# Side-chain replacements in a minibinder against a DUF1850 protein

The site on this DUF1850 domain-containing protein from Burkholderiales posed a problem of mixed chemistry. Aromatic and aliphatic side chains lay among charged groups and exposed backbone, so a binder had to cover nonpolar surface without stranding polar atoms. All structures and effects described here came from a predictive model, and binding was never measured.

Target sequence: MLAALCLAAGGFHATVAADAFTLSWRHSIEKIEWRESYLIRDNRLFIADAAVRGSGAGMDPPEGARLEHGAWHYRPAQPWRESIVLSRSEFAGDYLLCTERRCAPLETWMAGAPAGVPAELSACRTERR

Starting binder sequence: MAKEILKILYKEFKKENGIKISMMEFATRVEGPIDKEIMKKINKNPKLKKLYDEYIEELKKEQ

The binder had 63 residues and four helices. Each variant was made from, and compared with, the best design so far, called the parent. All replacements were in the binder.

1. The first variant combined L6->M in helix 1 with I21->A in the following loop. L6 had grazed target I29 and M59, and I21 had grazed target A77 and Q78. The pair was predicted to be harmless but no help, and the parent was retained. M6 still brushed target M59 and A21 brushed target A77, suggesting that such marginal contacts contributed little.

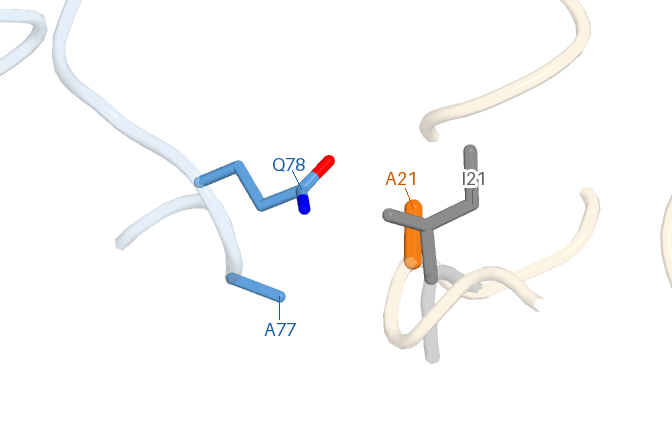
Binder I21->A near target A77 and Q78, with the old side chain gray, the new one orange and target residues blue. The close-ups each come from a single predicted structure, whose polar contacts are dashed; the text follows the consensus of the predictions, so the two can differ.

2. R29->Y changed a helix 2 residue that formed a salt bridge with target E36, close to the like charge of target R81. It came with I34->Q, at a loop residue that lay against target V85 and hydrogen-bonded to it, backbone to backbone. The predicted effect was negative. Y29 gave up the salt bridge for packing and a hydrogen bond with target R81, while Q34 kept only the backbone bond. Either the lost charge pair or the lost nonpolar contact could have been responsible.

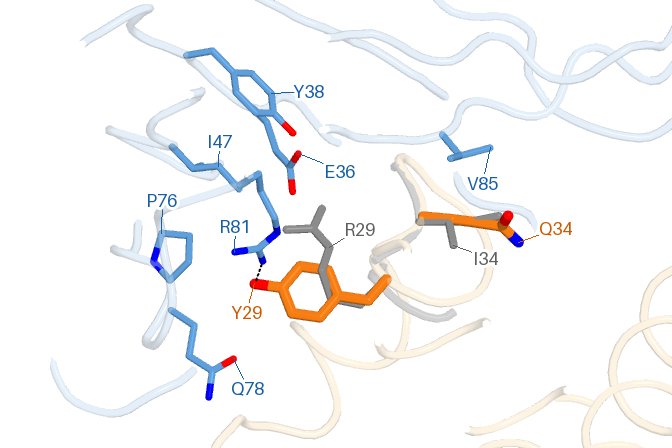
Binder R29->Y and I34->Q with target E36, R81 and V85.

3. E31->M replaced a loop glutamate that hydrogen-bonded to target H27 and S28. This was predicted to boost binding, and the variant became the parent. M31 rested against target F91. A flexible nonpolar chain probably suited these aromatic surroundings better than a carboxylate, which is costly to strip of water.

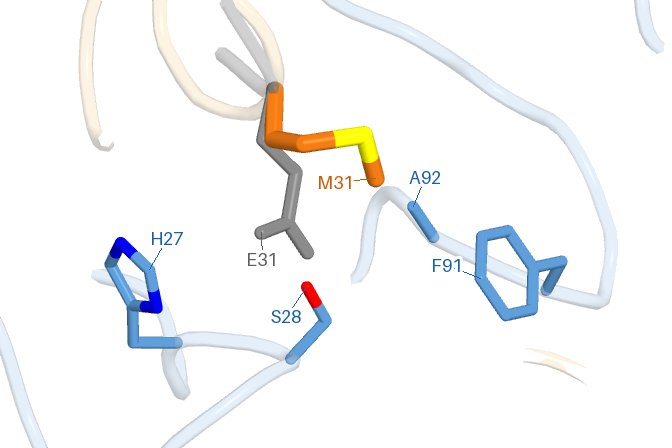
Binder E31->M beside target H27, S28 and F91.

4. M23->E, I34->L and E37->K were made together. M23 in helix 2 had touched target M59, I34 had held target V85, and E37 in helix 3 had no lasting contact. By the model, the variant was more likely to bind, and all three replacements were carried forward. E23 kept the contact with target M59 and hydrogen-bonded to the backbone of target D60, despite their like charges. L34 preserved the hold on target V85, K37 stayed clear, and binder K3, L6 and K7 gained contacts with target G58 or M59. The added hydrogen bonds may have helped, but no single replacement could be credited.

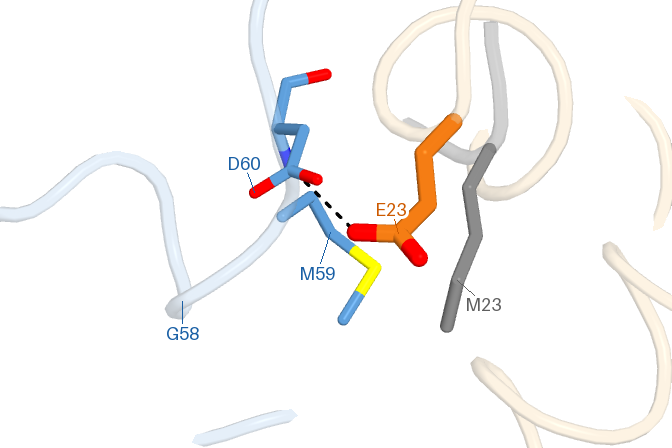
Binder M23->E beside target G58, M59 and D60.

5. T28->A shortened a helix 2 side chain that lay against target W25. It was predicted to diminish binding sharply. A28 touched both target W25 and W34, and binder P33 reached target L23, while binder K3 and L6 lost target M59. These shifts did not readily explain so large a penalty.

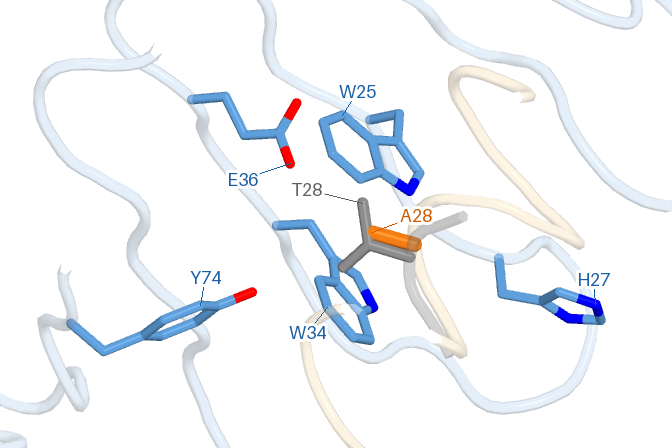
Binder T28->A near target W25 and W34.

6. K36->Y altered a helix 3 lysine that lay along target V85 and formed a salt bridge with target E120. The replacement was predicted to be harmful. Y36 still covered target V85, but the salt bridge was gone, and binder E25 lost contacts with target A77 and Q78. Lysine had apparently done two jobs, packing with its hydrocarbon stem and pairing with its charged tip, and tyrosine could do only the first.

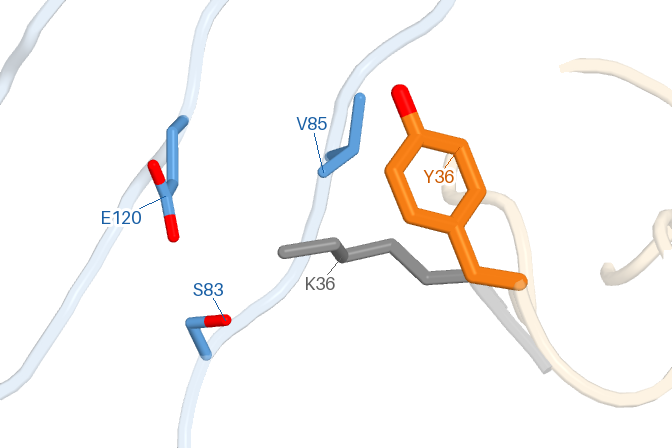
Binder K36->Y with target V85 and E120.

7. The next variant carried S22->V, T28->Y and P33->F. Loop residue S22 had touched target P62, T28 had touched target W25, and loop residue P33 had nestled among target W25, I84, L86 and Y95. Binding became far less likely, by the model, which could not place the binder reliably. Two large rings may have overfilled the space around target W25, although the valine could also have contributed.

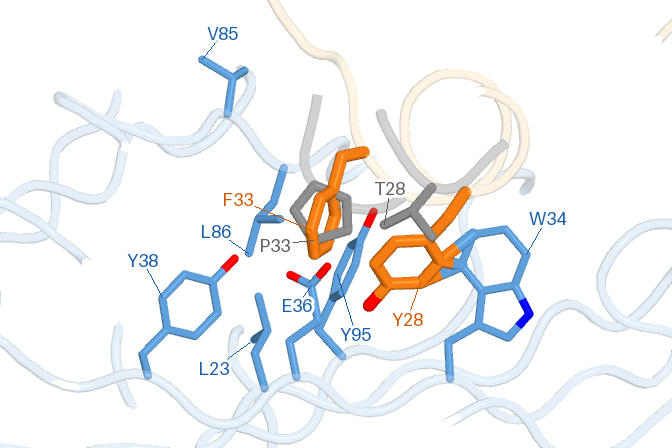
Binder P33->F and T28->Y near target W34, L86 and Y95.

8. L6->W was paired with M24->N. L6 had contacted target M59, while M24 in helix 2 sat among target W34, V52, G56, M59, P61, P62 and Y74 and made a backbone hydrogen bond with target D60. The predicted effect was strongly negative. W6 only skimmed target M59, and N24 lost target V52, G56, P61 and the backbone bond. A short polar amide was probably a poor filling for this hydrophobic pocket, though its effect was not separated from that of W6.

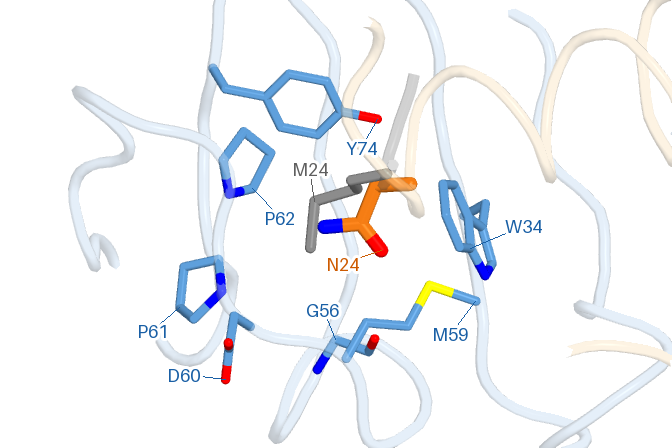
Binder M24->N among target W34, M59, P61, P62 and Y74.

9. L34->W and K36->T changed two residues that lay against target V85, the lysine also pairing with target E120. Together they were predicted to be very harmful. W34 of the binder kept the backbone bond and packing and extended to target S87, but T36 scarcely reached target V85 and made no salt bridge. The extra aromatic contact seemingly could not offset the loss of the lysine, or was itself a burden.

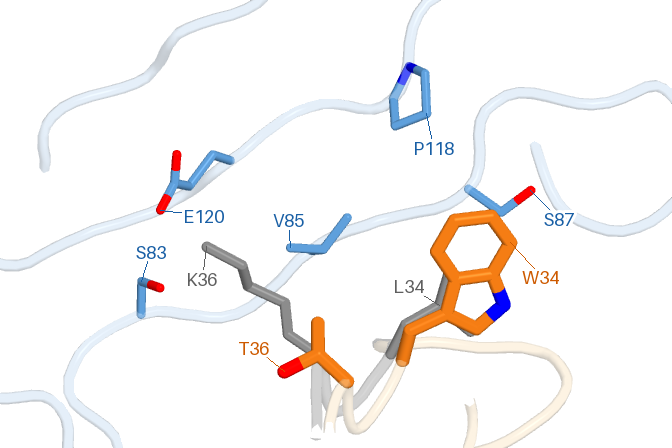
Binder L34->W and K36->T near target V85, S87 and E120.

10. K3->R, E23->D and L59->P were combined. K3 in helix 1 had touched target G58 and M59, E23 had engaged target M59 and D60, and L59 in helix 4 had touched target S28. The combination was predicted to diminish binding. R3 gained a salt bridge with target E30, but the shorter D23 lost target D60, and P59 made no stable contact. Proline also tends to disrupt helices, so the costs plausibly outweighed the new charge pair.

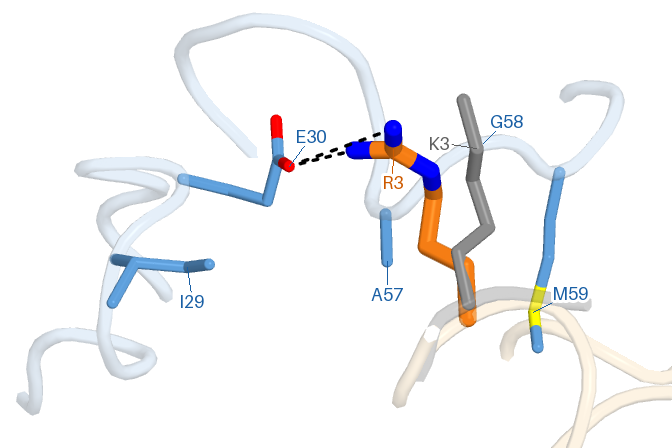
Binder K3->R near target E30, A57, G58 and M59.

11. E25->Y accompanied L34->I and L59->I. E25 in helix 2 had lain against target Y74, P76 and A77 and hydrogen-bonded to the backbone of target A77 and Q78. L34 had held target V85, and L59 had touched target S28. The model rated this variant much less likely to bind. Y25 kept target P76 and bonded to target R81, but abandoned the backbone hydrogen bonds. Since I34 preserved its contacts and I59 moved to target I29, the loss of those bonds was the likeliest cause.

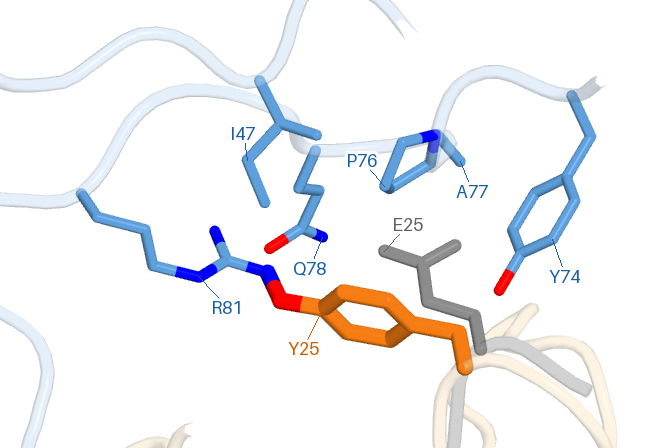
Binder E25->Y with target P76, A77, Q78 and R81.

12. This variant contained E23->P, G32->T and E62->V. E23 had bonded to the backbone of target D60, loop residue G32 had used its own backbone to bond to target Y95, and E62 in helix 4 had no persistent partner. A large drop in binding was predicted. The binder shifted, both hydrogen bonds disappeared, T32 met target W25 and W34, and V62 met target I29. Proline lacks an amide hydrogen and threonine cannot adopt many of glycine's conformations, so either might have disturbed the fit.

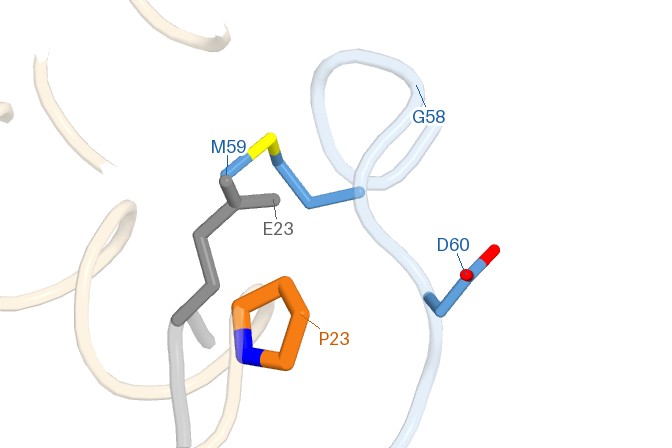
Binder E23->P beside target G58, M59 and D60.

13. E25->M, L34->R and D35->E altered, respectively, the residue bonded to target A77 and Q78, a partner of target V85, and a loop aspartate paired with target R81. The predicted effect was severely negative, and no dependable binding arrangement emerged. Methionine could not reproduce the carboxylate's hydrogen bonds, and arginine brought charge to a nonpolar contact, but the blame could not be apportioned.

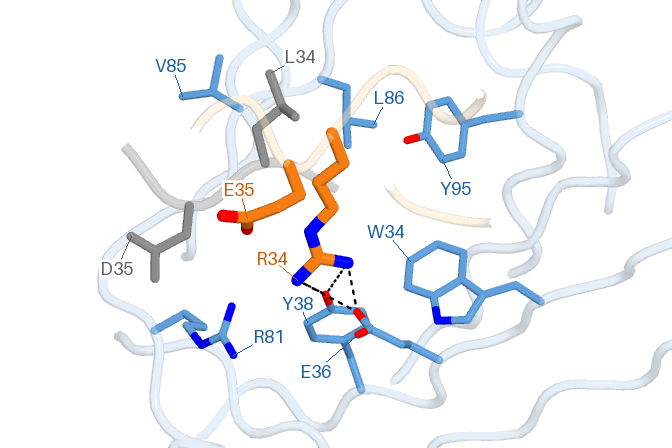
Binder L34->R and D35->E near target R81 and V85.

14. T28->G and R29->Y replaced neighbors that had touched target W25 and paired with target E36, respectively. They were predicted to diminish binding greatly. G28 left target W25 and only grazed target W34, while Y29 again traded the salt bridge for target R81. Glycine offers no side chain for packing and destabilizes helices, which may have compounded the lost charge pair.

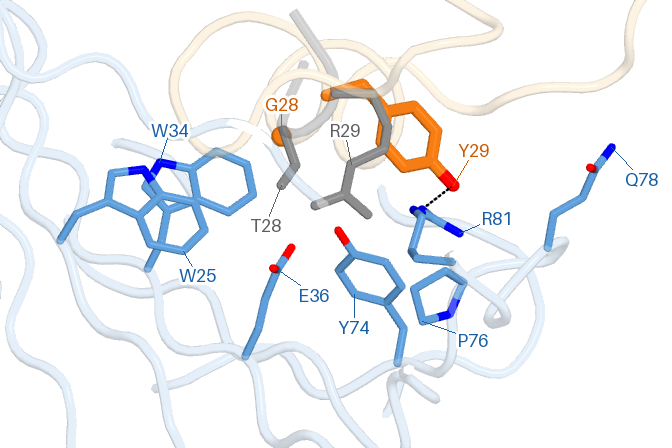
Binder R29->Y and T28->G near target W25, W34, E36 and R81.

15. E12->Y changed a helix 1 residue with no regular target contact, and E23->K reversed the charge beside target M59 and D60. By the model, the variant was less likely to bind. Y12 remained unengaged, and K23 touched only target M59, forming no salt bridge with target D60. Binder K7 also lost its bond to target G58. Glutamate's backbone interaction with the target seemed to matter more than the apparent charge mismatch.

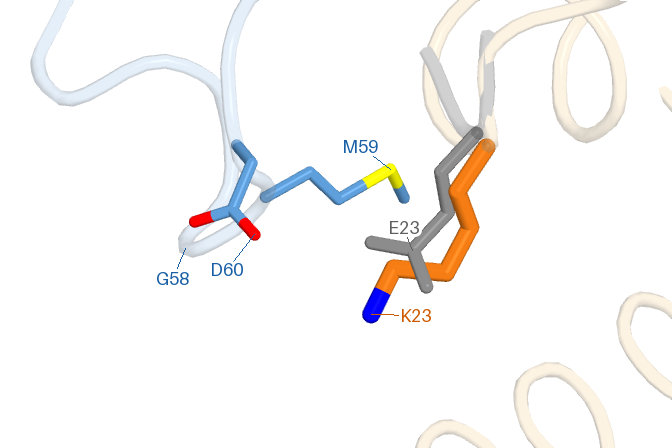
Binder E23->K next to target M59 and D60.

16. T28->A was combined with P33->A. Both old residues had touched target W25, and the proline also met target I84, L86 and Y95. The pair was predicted to be helpful, and the variant became the parent. A28 contacted target W25 and W34, A33 touched only target W25, and binder A27 and L59 gained target W34 and I29, respectively. This design differed from variant 5 only at position 33, so P33->A turned a large predicted loss into a gain. Removing the rigid ring perhaps let helix 2 settle against the tryptophans, though P33->A was never tried with T28 retained.

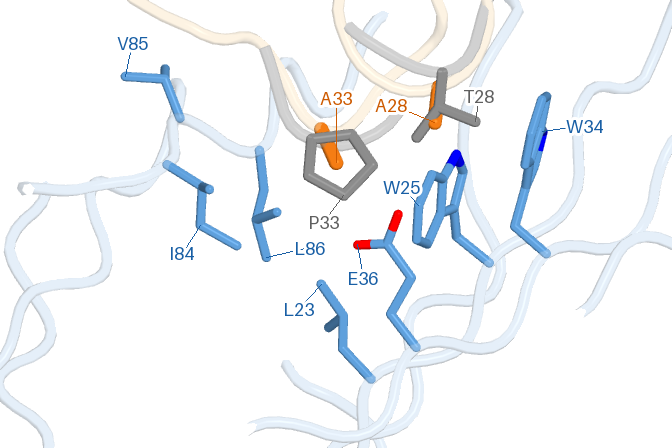
Binder P33->A and T28->A near target W25, W34, I84 and L86.

17. K7->E, K36->A and Y55->E were introduced together. K7 in helix 1 had bonded to the backbone of target G58, K36 had engaged target V85 and E120, and Y55 in helix 4 had brushed target H27. The set was predicted to be highly harmful, and the binder's placement became uncertain. Glutamate could not donate lysine's hydrogen bond, nor could alanine form its salt bridge, and either deficit may have mattered.

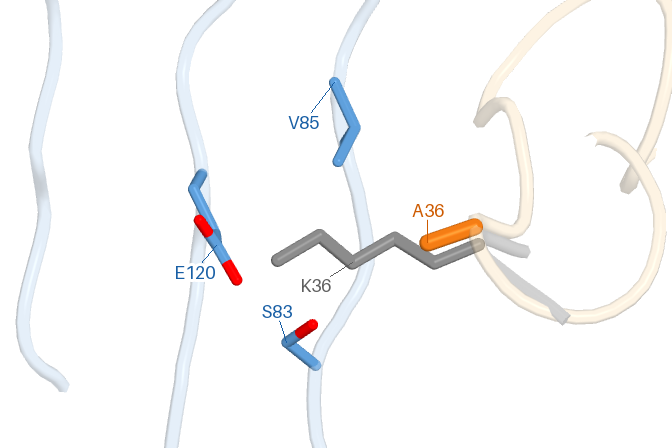
Binder K36->A, overlaid on the parent's pose, with target V85 and E120.

18. I19->V, M24->L and K36->R were all conservative replacements. Loop residue I19 had no sustained contact, M24 filled the pocket around target V52, P61 and Y74, and K36 engaged target V85 and E120. Predicted binding fell steeply. V19 stayed clear and L24 still occupied the pocket, but R36 touched target V85 without pairing with target E120. Binder E25 also lost its bond to target Q78. Preserving charge or hydrophobicity was apparently insufficient without the same side-chain geometry.

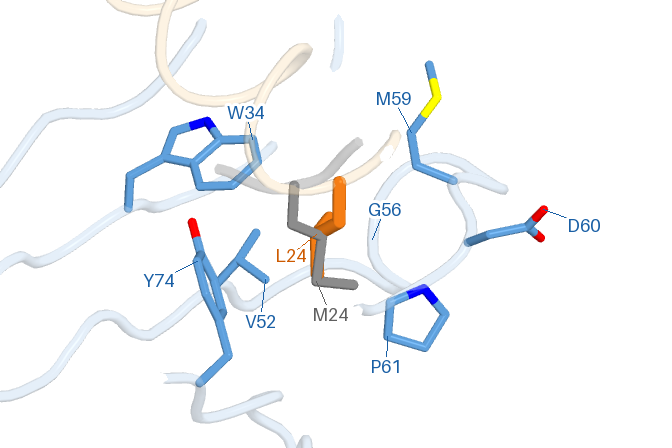
Binder M24->L among target W34, V52, M59, P61 and Y74.

Variant 16 was the best design overall, with a confidently modelled interface and much better predicted binding than the start. It carried M23->E, T28->A, E31->M, P33->A, I34->L and E37->K.

Final binder sequence: MAKEILKILYKEFKKENGIKISEMEFAARVMGALDKKIMKKINKNPKLKKLYDEYIEELKKEQ

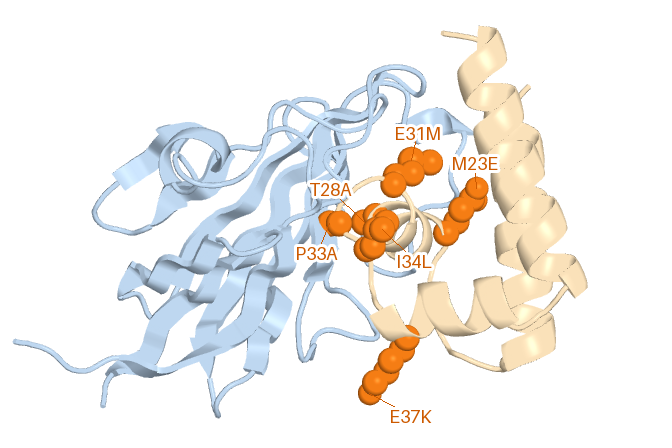
The final complex, with the target pale blue, the binder pale orange and side chains that differ from the start as orange spheres.

The predictions favored an interface carried by binder helix 2, the following loop and the start of helix 3. Its nonpolar center called for flexible methionine at binder position 24, in the pocket of target V52, M59, P61, P62 and Y74, and at position 31, near target H27, W34 and F91. Small side chains suited positions 28 and 33 beside target W25, with alanine at 28 favored only alongside alanine at 33. Glycine at 32 bonded to target Y95, and an aliphatic residue at 34 covered target V85 while bonding to its backbone.

Around this center, the model preferred binder glutamates at 23 and 25, bonded to the backbone of target D60, A77 and Q78. It also favored keeping binder R29, D35 and K36 opposite target E36, R81 and E120, respectively. Lysine at 36 had the most direct support, since every variant that replaced it fared worse. The changes to avoid, mostly inferred from combined replacements, were bulky rings at 28 and 33, glycine at 28, a polar residue at 24, and trading established salt bridges or hydrogen bonds to the target's backbone for extra aromatic contact.